The target is the exosporium leader peptide from Bacillus, possibly one domain of it.

Target sequence: MSKKDELNSPGILQSAAEDPILIGPKLPTIPPFTLPTGQTGSTGVTKPTGIVSVIFRQISTPAPASINLTLPAINVEVNQIVKLEGVFRSDYVSNPSLTEFSVSSVLNLVRDVTIIAIQVEAQTNIQKPANTQAHLTHNVSVIWVDIPPPGTYVYCLNMSASGVNISTSTIMDRNLTATVISI

Starting nanobody, with residues numbered straight along the chain: QVQLQESGGGLVQAGDSLRLSCAASGRTLDILFMGWFRQAPGKEREFVAGIHVEVGKPHYADFVKGRFTISRDNVKNTVYLQMNSLKPEDTAVYYCAAVKFEVTGGRVKRVYYWGQGTQVTVSS

Predicted structure:
């Protein structure tokens, strides 16, 4: 059997360097009266702040109980941050012949190969009458601000829906949005 | 739950090229990265090159950048390592790896799936 042990490989993992300093625009000490010109006017003291881009994917068709939702590669420049918003729905059907079951839905927010946030919805030892089916739905979401060094990154929503004594689990609607913000 | 089949190793002379292939089968929809590691006798296994499966973004170890190129064929679930300008120090067993996250007992962990390895021998 092949070895499945966790290995930390320096070449696959990118170290996240936190940039703890965010410098906002510094306003001039006197009001500018120069003409705003397109190309020449863009040489001011500070860069414009605000939303640079919004990149997203959303899918509503049913998927297996373990799947990824991956955004196109995102360029991050100096003084930019990435706001991540992710959500998915999972649907469960219990095994009708058993009187108890458990469910667990896990959302991993991933930058390249590094988990940057985890959200979990789980219940254990759920009781039900014998010979009935129970249906259960999870909605799992994350809001996260990532501040990576300048570079190109791939953000992914890694999702799983698992349980004990269940007949099915299905990943349904899912969305991942990345908003790049210049600050 | 993931099976990896390598091919393309062999004996070559310094300066020659080889192309390694790795085909993935099984539960592949949640694989994040596939790539290559190598292990020379008496040394630890080291990263060579990897590629993000869905986006195709490549990553290379510093010592092989410029000589090796990783690529993928999403239809065949196969990654390739084109190795050019081979040197005797590239002699090693090359292992294909696939990386995904698994949940066991409520805990998330990174799991590597490995192929059996393919020998690359570069003679001077």
């Amino acid at each position: 059997m092949s070895k499945k042990d966790e290995l930390n490989s320096p070449g696959i993992l990118q170290s996240a360097a936190e940039d703890p300093i965010l410098i906002g625009p510094k306003l001039p000490t006197i009001p500018p009266f120069t003409l705003p010109t397109g190309q020449t006017g863009s040489t001011g003291v500070t860069k414009p702040t605000g939303i640079v881009s919004v990149i997203f994917r959303q899918i509503s068709t049913p998927a297996p109980a373990s799947i990824n939702l991956t955004l196109p590669a995102i360029n991050v420049e100096v003084n930019q941050i990435v706001k991540l918003e992710g959500v998915f729905r999972s649907d469960y059907v219990s095994n009708p012949s058993l009187t108890e079951f458990s469910v667990s839905s896990v959302l991993n927010l991933v930058r390249d190969v590094t988990i940057i946030a985890i959200q979990v919805e789980a219940q254990t030892n759920i009781q039900k009458p014998a010979n009935t089916q129970a249906h259960l739905t999870h909605n799992v979401s994350v809001i996260w601000v990532d501040i990576p060094p300048p570079g190109t990154y791939v953000y992914c929503l890694n999702m799983s829906a698992s349980g004990v004594n269940i007949s099915t689990s299905t990943i349904m609607d899912r969305n991942l949005t990345a908003t790049v913000i210049s600050i | 739950q993931v099976q990896l089949q390598e091919s393309g190793g062999g004996l070559v002379q310094a300066g020659d090229s080889l192309r390694l292939s790795c085909a993935a089968s099984g539960r592949t929809l949640d694989i994040l990265f596939m790539g290559w590691f190598r292990q020379a006798p008496g040394k630890e296994r080291e990263f060579v090159a990897g590629i993000h499966v869905e986006v195709g973004k490549p990553h290379y170890a510093d010592f092989v950048k410029g000589r090796f190129t990783i690529s993928r064929d999403n239809v065949k679930n196969t990654v390739y390592l084109q190795m050019n300008s081979l040197k005797p120090e590239d002699t090693a067993v090359y292992y294909c790896a696939a990386v995904k996250f698994e949940v066991t007992g409520g805990r998330v962990k990174r799991v590597y799936y490995w192929g059996q390895g393919t020998q690359v021998t570069v003679s001077s």

Everything below, structures and outcomes alike, is a model's prediction; no experiment has yet checked any of it.

## Step 1: F101L + R110N

Q: Both swaps fall in CDR3 of the starting design, which is the first parent sequence. The binder's F101 packs on the target's V110, I115 and N158. Its R110 hydrogen-bonds to the target's N8 and to the backbone of V113. What happens when F101 becomes leucine and R110 becomes asparagine?

A: The double swap underperforms the parent sequence in silico by a wide margin, so the parent stays. The model gives no reliable placement for L101 or N110, so their new contacts can't be read. One swap removes an aromatic ring and the other a positive charge. Either loss could matter, and this pair can't separate them.

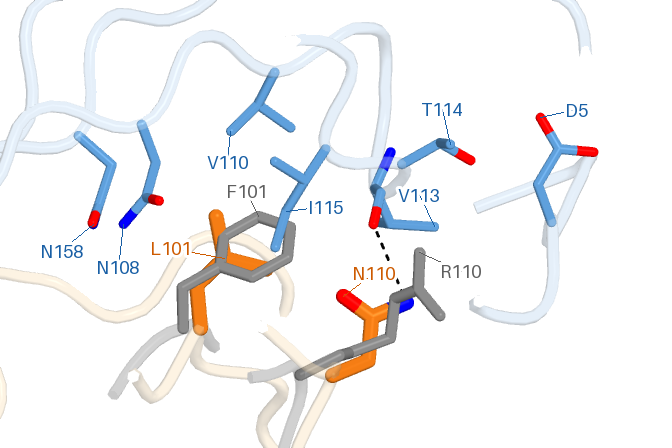
Close-up of F101L + R110N, with the old side chains in gray, the new ones in orange and target residues including V110, V113, I115 and N158 in blue. Only one of the repeated predictions is pictured each time, with dashes for its possible hydrogen bonds; only those that persist from model to model count as bonds in the text.

## Step 2: L29Q + Y112H

Q: L29, in CDR1, packs on the target's P64. Y112, in CDR3, has no lasting contact with the target. How does the design fare with glutamine at 29 and histidine at 112?

A: The modelled interface holds level, and the parent sequence is kept. The binder shifts its pose. Q29 now hydrogen-bonds to the backbone of the target's S66, while H112 still finds no lasting partner. Elsewhere, the backbone hydrogen bond from the binder's I31 to the target's N68 disappears. Perhaps the new polar contact makes up for what is lost, but with two swaps and a moved pose that is only a guess.

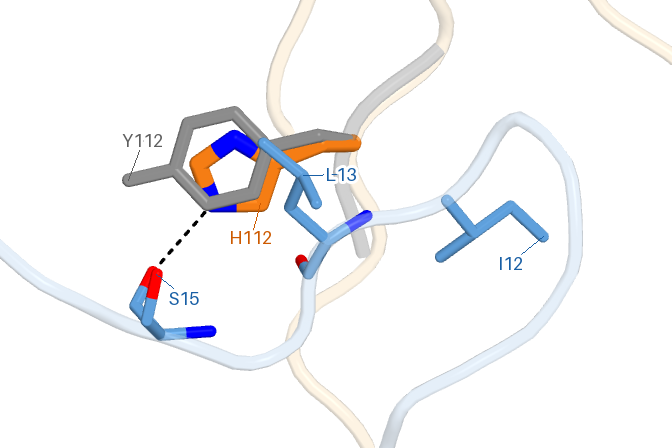
Close-up of Y112H, with the old binder laid onto the new pose and the target's I12, L13 and S15 drawn.

## Step 3: V108P

Q: V108 sits in CDR3 and packs on the target's N108 and I118. Does proline do the same job here?

A: Roughly, yes: the swap neither gains nor loses ground in silico, and the parent sequence stands. P108 keeps both contacts and adds the target's I115. The pose shifts, bringing the binder's L32 onto the target's V113 but costing I31 its backbone hydrogen bond to N68. Valine and proline are both compact and nonpolar, which probably explains why one can stand in for the other.

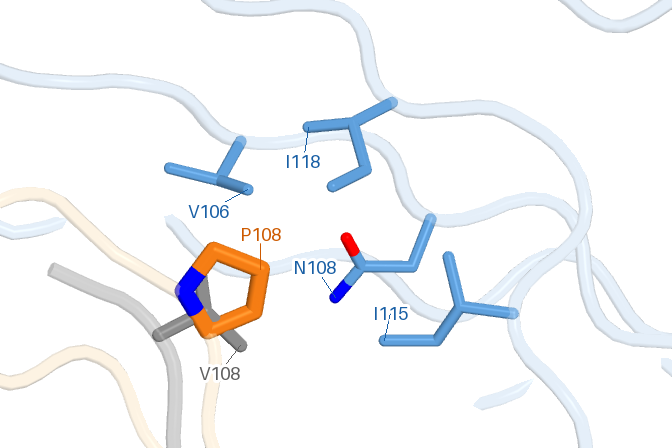
Close-up of V108P, with the target's V106, N108, I115 and I118 drawn.

## Step 4: D30Q + Y113D

Q: In CDR1, D30 hydrogen-bonds to the target's S66, packs on S66 and I67, and makes a backbone hydrogen bond to N68. In CDR3, Y113 has no lasting target contact. What follows when 30 becomes glutamine and 113 becomes aspartate?

A: The modelled interface deteriorates sharply, and the parent sequence is retained. Neither new residue can be placed with confidence. The pair takes a negative charge away at 30 and adds one at 113, and nothing here shows which change does the damage.

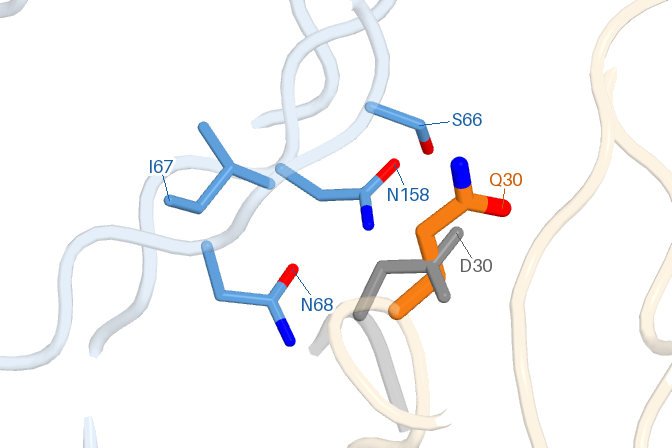
Close-up of D30Q, with the variant laid onto the earlier design's pose and the target's S66, I67, N68 and N158 drawn.

## Step 5: E54I

Q: E54, in CDR2, packs on the target's T70 and hydrogen-bonds to it. What does isoleucine do in its place?

A: It falls far behind the parent sequence in silico, so E54 remains. No trustworthy pose emerges for I54. Isoleucine can pack, but its side chain can't form hydrogen bonds, and losing that ability is a likely reason for the drop.

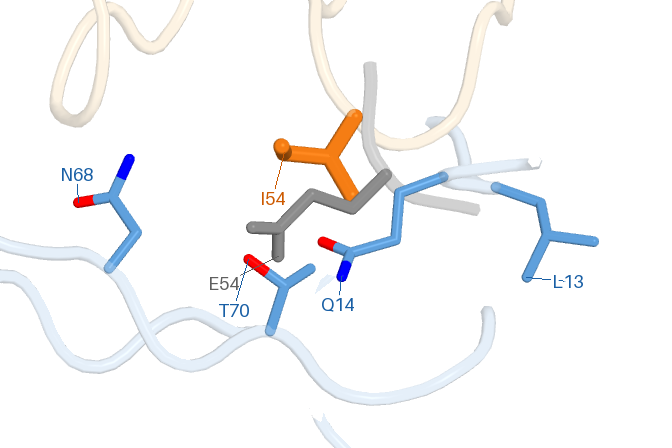
Close-up of E54I, with the target's L13, Q14, N68 and T70 drawn.

## Step 6: K109P

Q: K109 is a CDR3 residue with no lasting contact to the target. Does changing it to proline matter?

A: It does: the swap underperforms in silico, though less severely than the E54I swap, and the parent sequence carries on. The model doesn't place P109 reliably. Since K109 had no steady contact to lose, the contacts don't explain this result.

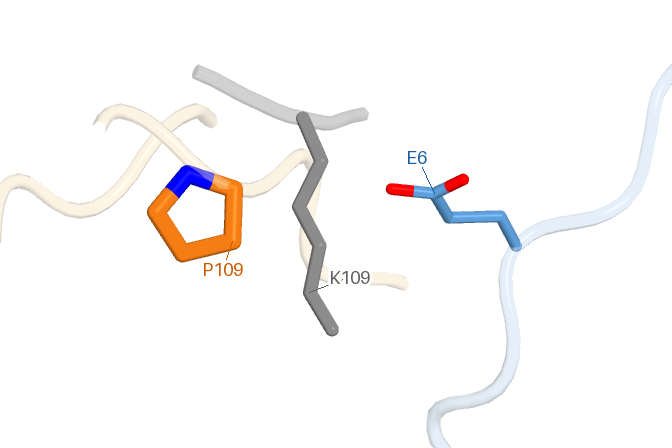
Close-up of K109P, with the variant laid onto the earlier design's pose and the target's E6 drawn.

## Step 7: Y112W

Q: Y112, in CDR3, returns, this time alone. It still has no lasting target contact in the parent sequence. What does the larger tryptophan bring?

A: No clear change in the prediction, so the parent sequence keeps its tyrosine. W112 does reach the target, packing on I30, and as the pose shifts the binder's L32 gains V113. The same shift breaks the salt bridge between the binder's K57 and the target's D112. The gains and the loss may roughly cancel.

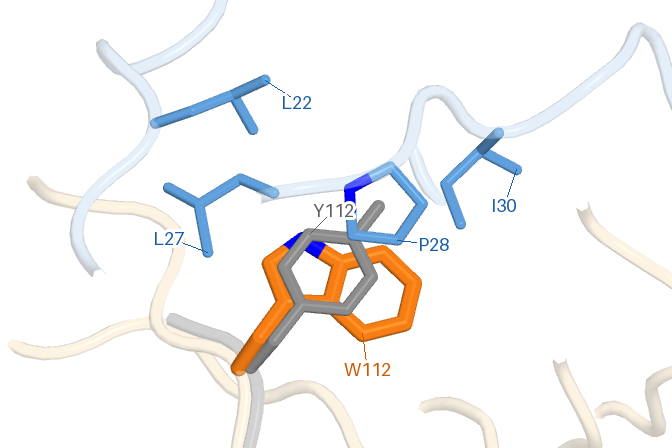
Close-up of Y112W, with the old binder laid onto the new pose and the target's L22, L27, P28 and I30 drawn.

## Step 8: V103I + Y113E

Q: Both positions are in CDR3. V103 packs on the target's V106, and Y113 has no lasting contact. How do isoleucine at 103 and glutamate at 113 perform together?

A: Much worse than the parent sequence in silico, which therefore stays. Neither I103 nor E113 gets a dependable pose. The first swap is a small increase in size and the second introduces a negative charge. The charge is the bigger chemical change, but the pair doesn't prove it responsible.

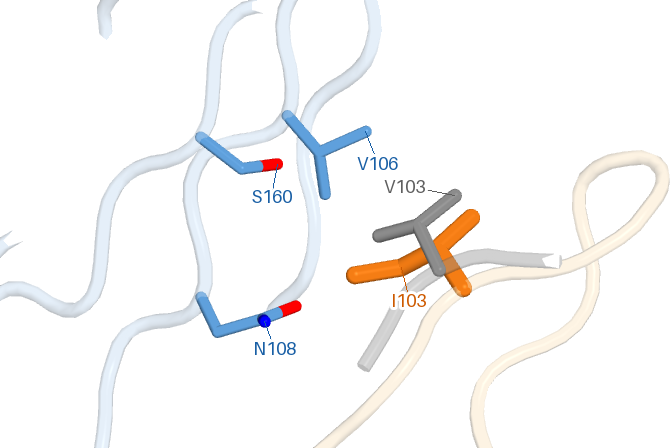
Close-up of V103I, with the variant laid onto the earlier design's pose and the target's V106, N108 and S160 drawn.

## Step 9: L32D

Q: L32, in CDR1, packs on the target's C156. Can an aspartate sit there?

A: The prediction says no. The modelled interface deteriorates greatly, and L32 is kept in the parent sequence. D32 has no reliable placement. A charged side chain is probably a poor replacement for a greasy one that was packing on the target.

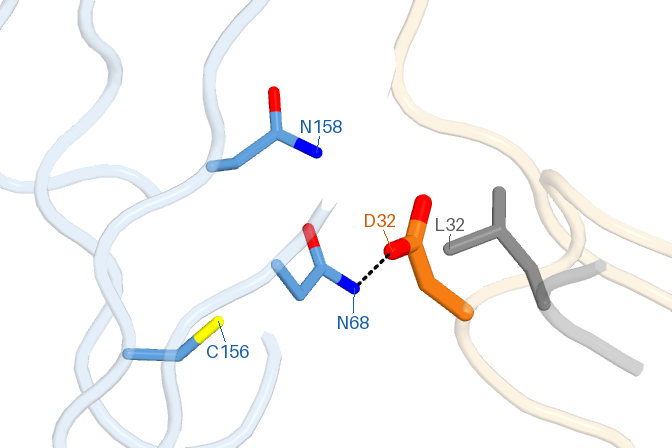
Close-up of L32D, with the target's N68, C156 and N158 drawn.

## Step 10: H52Y

Q: H52, in CDR2, packs on the target's T70 and V154. What changes when it becomes tyrosine?

A: The swap outperforms the parent sequence in silico, and Y52 is carried forward. In a shifted pose, Y52 packs on the target's F33, D112, V113 and V154. The binder's L32 gains V113, and E54 gains a salt bridge with R57 plus packing on L69. In exchange, V55 no longer packs on V154, and K57 loses its salt bridge with D112 and its hydrogen bond to the backbone of T152. Tyrosine's larger aromatic side chain likely helps it cover more of the target.

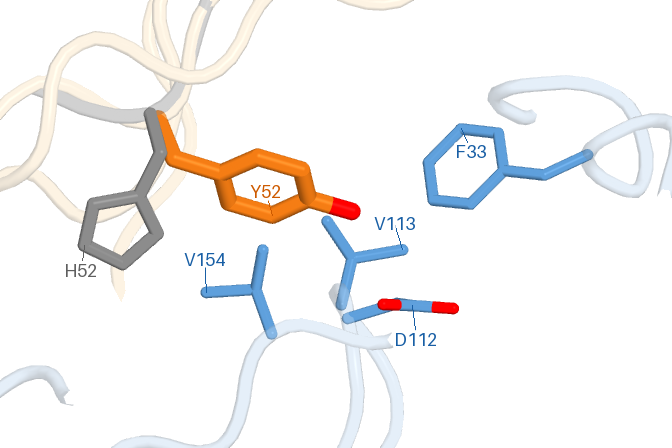
Close-up of H52Y, with the old binder laid onto the new pose and the target's F33, D112, V113 and V154 drawn.

## Step 11: F33D

Q: In the parent sequence, which now has Y52, the binder's F33 in CDR1 packs on the target's I30 and on the target's own F33. What if the binder's F33 becomes aspartate?

A: The design drops far below its parent in silico, and the binder's F33 stays. D33 can't be placed with confidence. Replacing a large aromatic with a small charged residue probably forfeits the packing on these two nonpolar target residues.

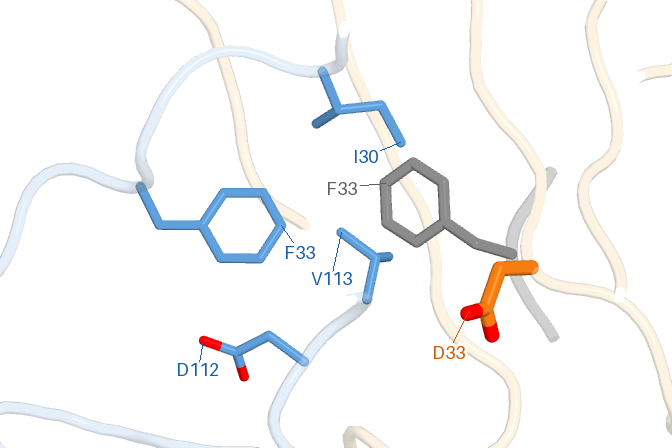
Close-up of F33D, with the target's I30, F33, D112 and V113 drawn and the variant laid onto the earlier design's pose.

## Step 12: K57Y

Q: K57, in CDR2, now packs on the target's A73 and V154, having lost its salt bridge when Y52 came in. How does tyrosine compare?

A: The modelled interface improves, so Y57 joins Y52 in the parent sequence. The pose shifts again, and Y57 keeps A73 and V154 while adding T152. With no salt bridge left to protect, an aromatic side chain probably suits these neighbours better than a charged one.

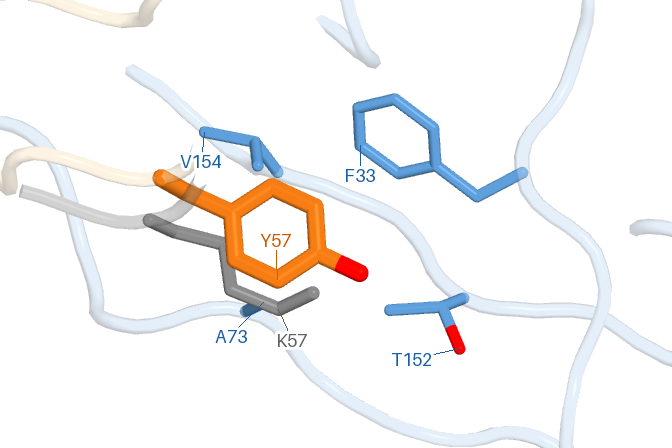
Close-up of K57Y, with the target's F33, A73, T152 and V154 drawn.

## Step 13: Y52G

Q: Y52, the CDR2 residue brought in earlier, packs on the target's F33, D112 and V154. What happens if its side chain is removed altogether by a swap to glycine?

A: The variant underperforms its parent by a large margin in silico, and Y52 stays. The model offers no reliable pose for G52. Glycine has no side chain to pack with, which fits the earlier gain from filling this position with a bigger aromatic.

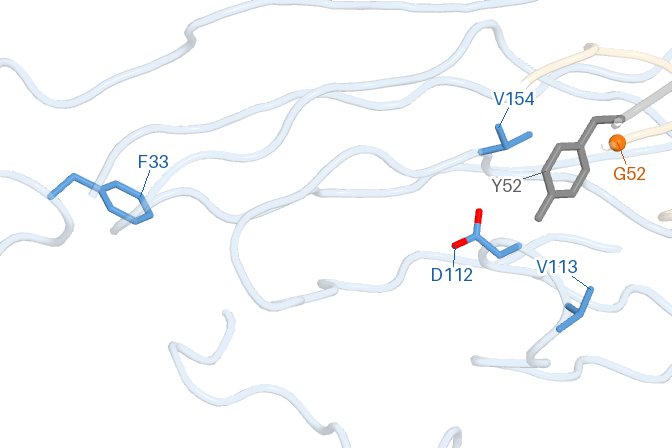
Close-up of Y52G, with the target's F33, D112, V113 and V154 drawn.

## Step 14: L32N + F101S

Q: L32, in CDR1, packs on the target's V113 and C156. F101, in CDR3, packs on V110, I115 and N158. Can both give way to small polar residues, asparagine and serine?

A: Not according to the model: the interface deteriorates heavily, and the parent sequence is unchanged. Neither N32 nor S101 is placed reliably. Both swaps trade nonpolar bulk for polarity, a likely cause of the drop, though their shares can't be divided.

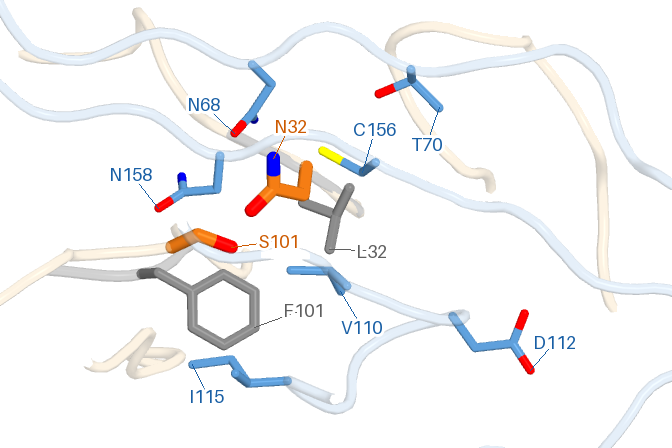
Close-up of L32N + F101S, with the variant laid onto the earlier design's pose and target residues including V110, I115, C156 and N158 drawn.

## Step 15: Y57R

Q: Y57, in CDR2, packs on the target's A73, T152 and V154. Does arginine, long but positively charged, serve as well?

A: It underperforms in silico, clearly though not drastically, and Y57 is retained. In a shifted pose R57 still packs on A73 but loses T152 and V154. Together with the gain from replacing lysine, this suggests that an aromatic side chain suits the spot better than a positive charge.

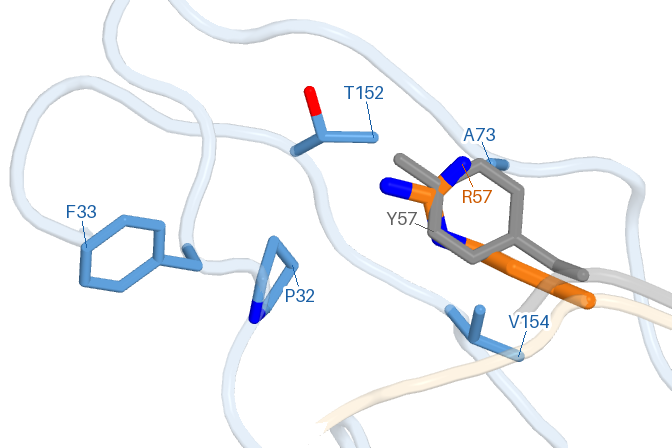
Close-up of Y57R, with the target's P32, F33, A73, T152 and V154 drawn.

## Step 16: V55I + G106L

Q: V55, in CDR2, packs on the target's T70. G106, in CDR3, has no lasting contact. What do isoleucine at 55 and leucine at 106 do together?

A: The pair outperforms the parent sequence in silico, and both swaps are carried forward. I55 packs on the target's T70, L71, P72 and V154, while L106 only grazes S104, V120 and A122. The pose shifts: the binder's V103 gains S160, I31 loses its backbone hydrogen bond to N68, and Y57 loses T152. Isoleucine's extra bulk may help it reach more nonpolar surface, but the pair doesn't show how much each swap contributes.

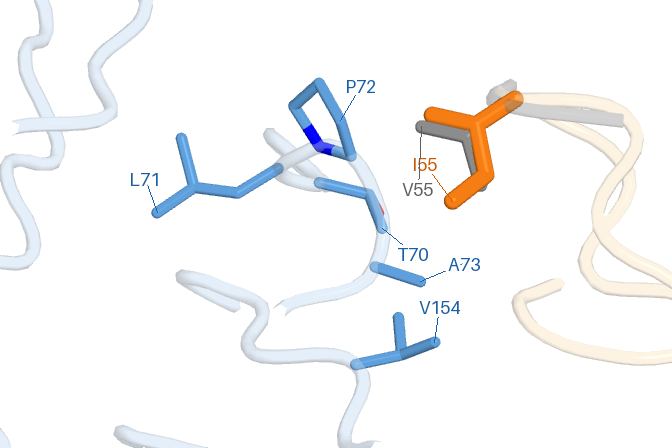
Close-up of V55I, with the target's T70, L71, P72, A73 and V154 drawn.

## Step 17: I31V

Q: I31, in CDR1, has only a marginal contact with the target's N68. Does the slightly smaller valine change anything?

A: Hardly: the two designs come out about even in silico, and the parent sequence keeps I31. V31 touches N68 just as lightly. A small trim where there is so little contact probably has little to disturb.

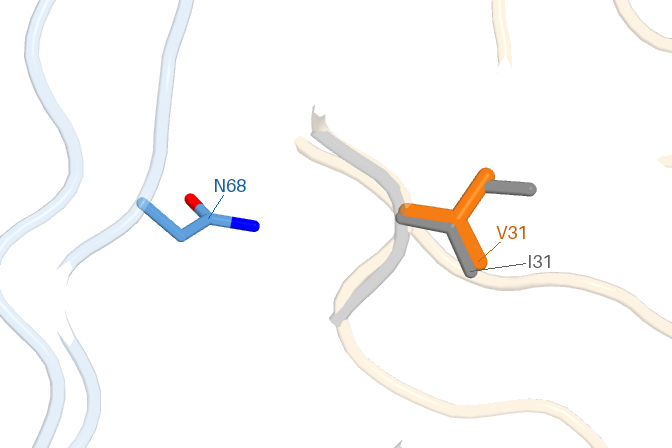
Close-up of I31V, with the target's N68 drawn.

## Step 18: I31T

Q: The same I31, still lightly touching the target's N68, now becomes threonine, which adds polarity. Does that matter more?

A: Again the prediction barely moves, and I31 stays. T31 has the same faint contact with N68. With so slight a contact, the model seems indifferent to polarity here as well as to size.

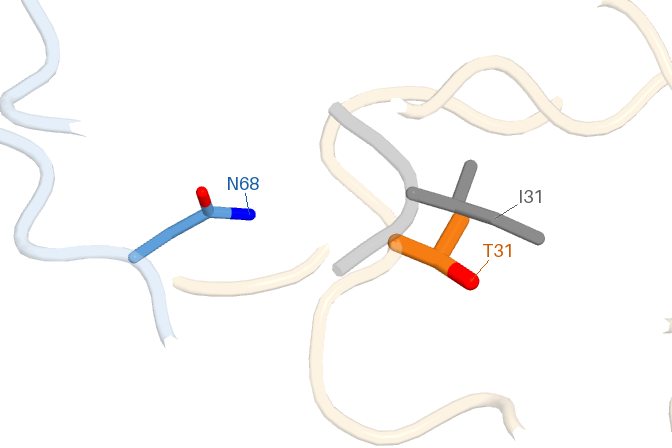
Close-up of I31T, with the target's N68 drawn.

## The final design

The best design overall is the parent sequence from step 16, carrying H52Y, K57Y, V55I and G106L. It is predicted to be far better than the start, with a confidently modelled interface.

Final sequence: QVQLQESGGGLVQAGDSLRLSCAASGRTLDILFMGWFRQAPGKEREFVAGIYVEIGYPHYADFVKGRFTISRDNVKNTVYLQMNSLKPEDTAVYYCAAVKFEVTGLRVKRVYYWGQGTQVTVSS

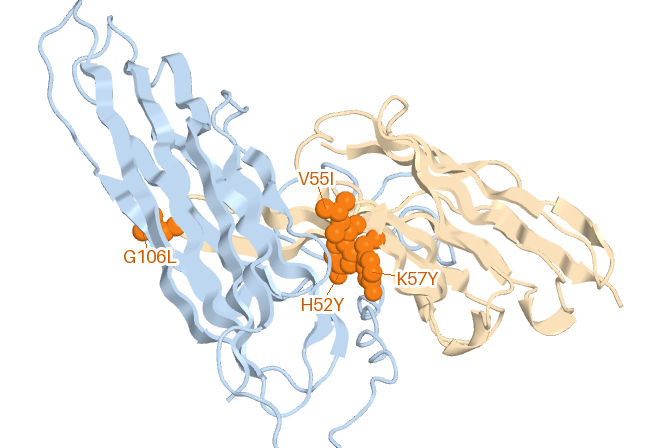
The whole final complex, with the target in pale blue, the binder in pale orange and the side chains that differ from the start as orange spheres.

## What this target wants from a binder

Q: Which binder positions carry the interface, and what does each need?

A: The predictions favor nonpolar and aromatic side chains across the middle of the site. Position 52 wants a large aromatic: tyrosine beats histidine, and glycine fails badly. Position 57 also favors tyrosine, over both lysine and arginine. Positions 32 and 33 should stay nonpolar, as leucine and phenylalanine, to pack around the target's I30, V113 and C156. F101 is probably worth keeping against V110 and I115, though it was only ever changed alongside another residue. Isoleucine at 55 looks promising beside L71, P72 and V154, with the same caution.

A few polar contacts matter too. E54 is the best supported: it bonds to the target's T70 and, in the final model, pairs with R57, and isoleucine can't replace it. D30, which bonds to S66, and R110, which bonds to the backbone of V113, look useful, but neither was tested alone.

Q: What should be avoided, and where is there freedom?

A: Avoid acidic residues at 32 and 33, and be wary of them at 113, where both appeared in pairs that did much worse. Proline at 109 is also disfavored, for reasons the contacts don't reveal. Position 31 tolerates valine or threonine, 108 accepts proline, and 112 accepts tryptophan, all without clear benefit.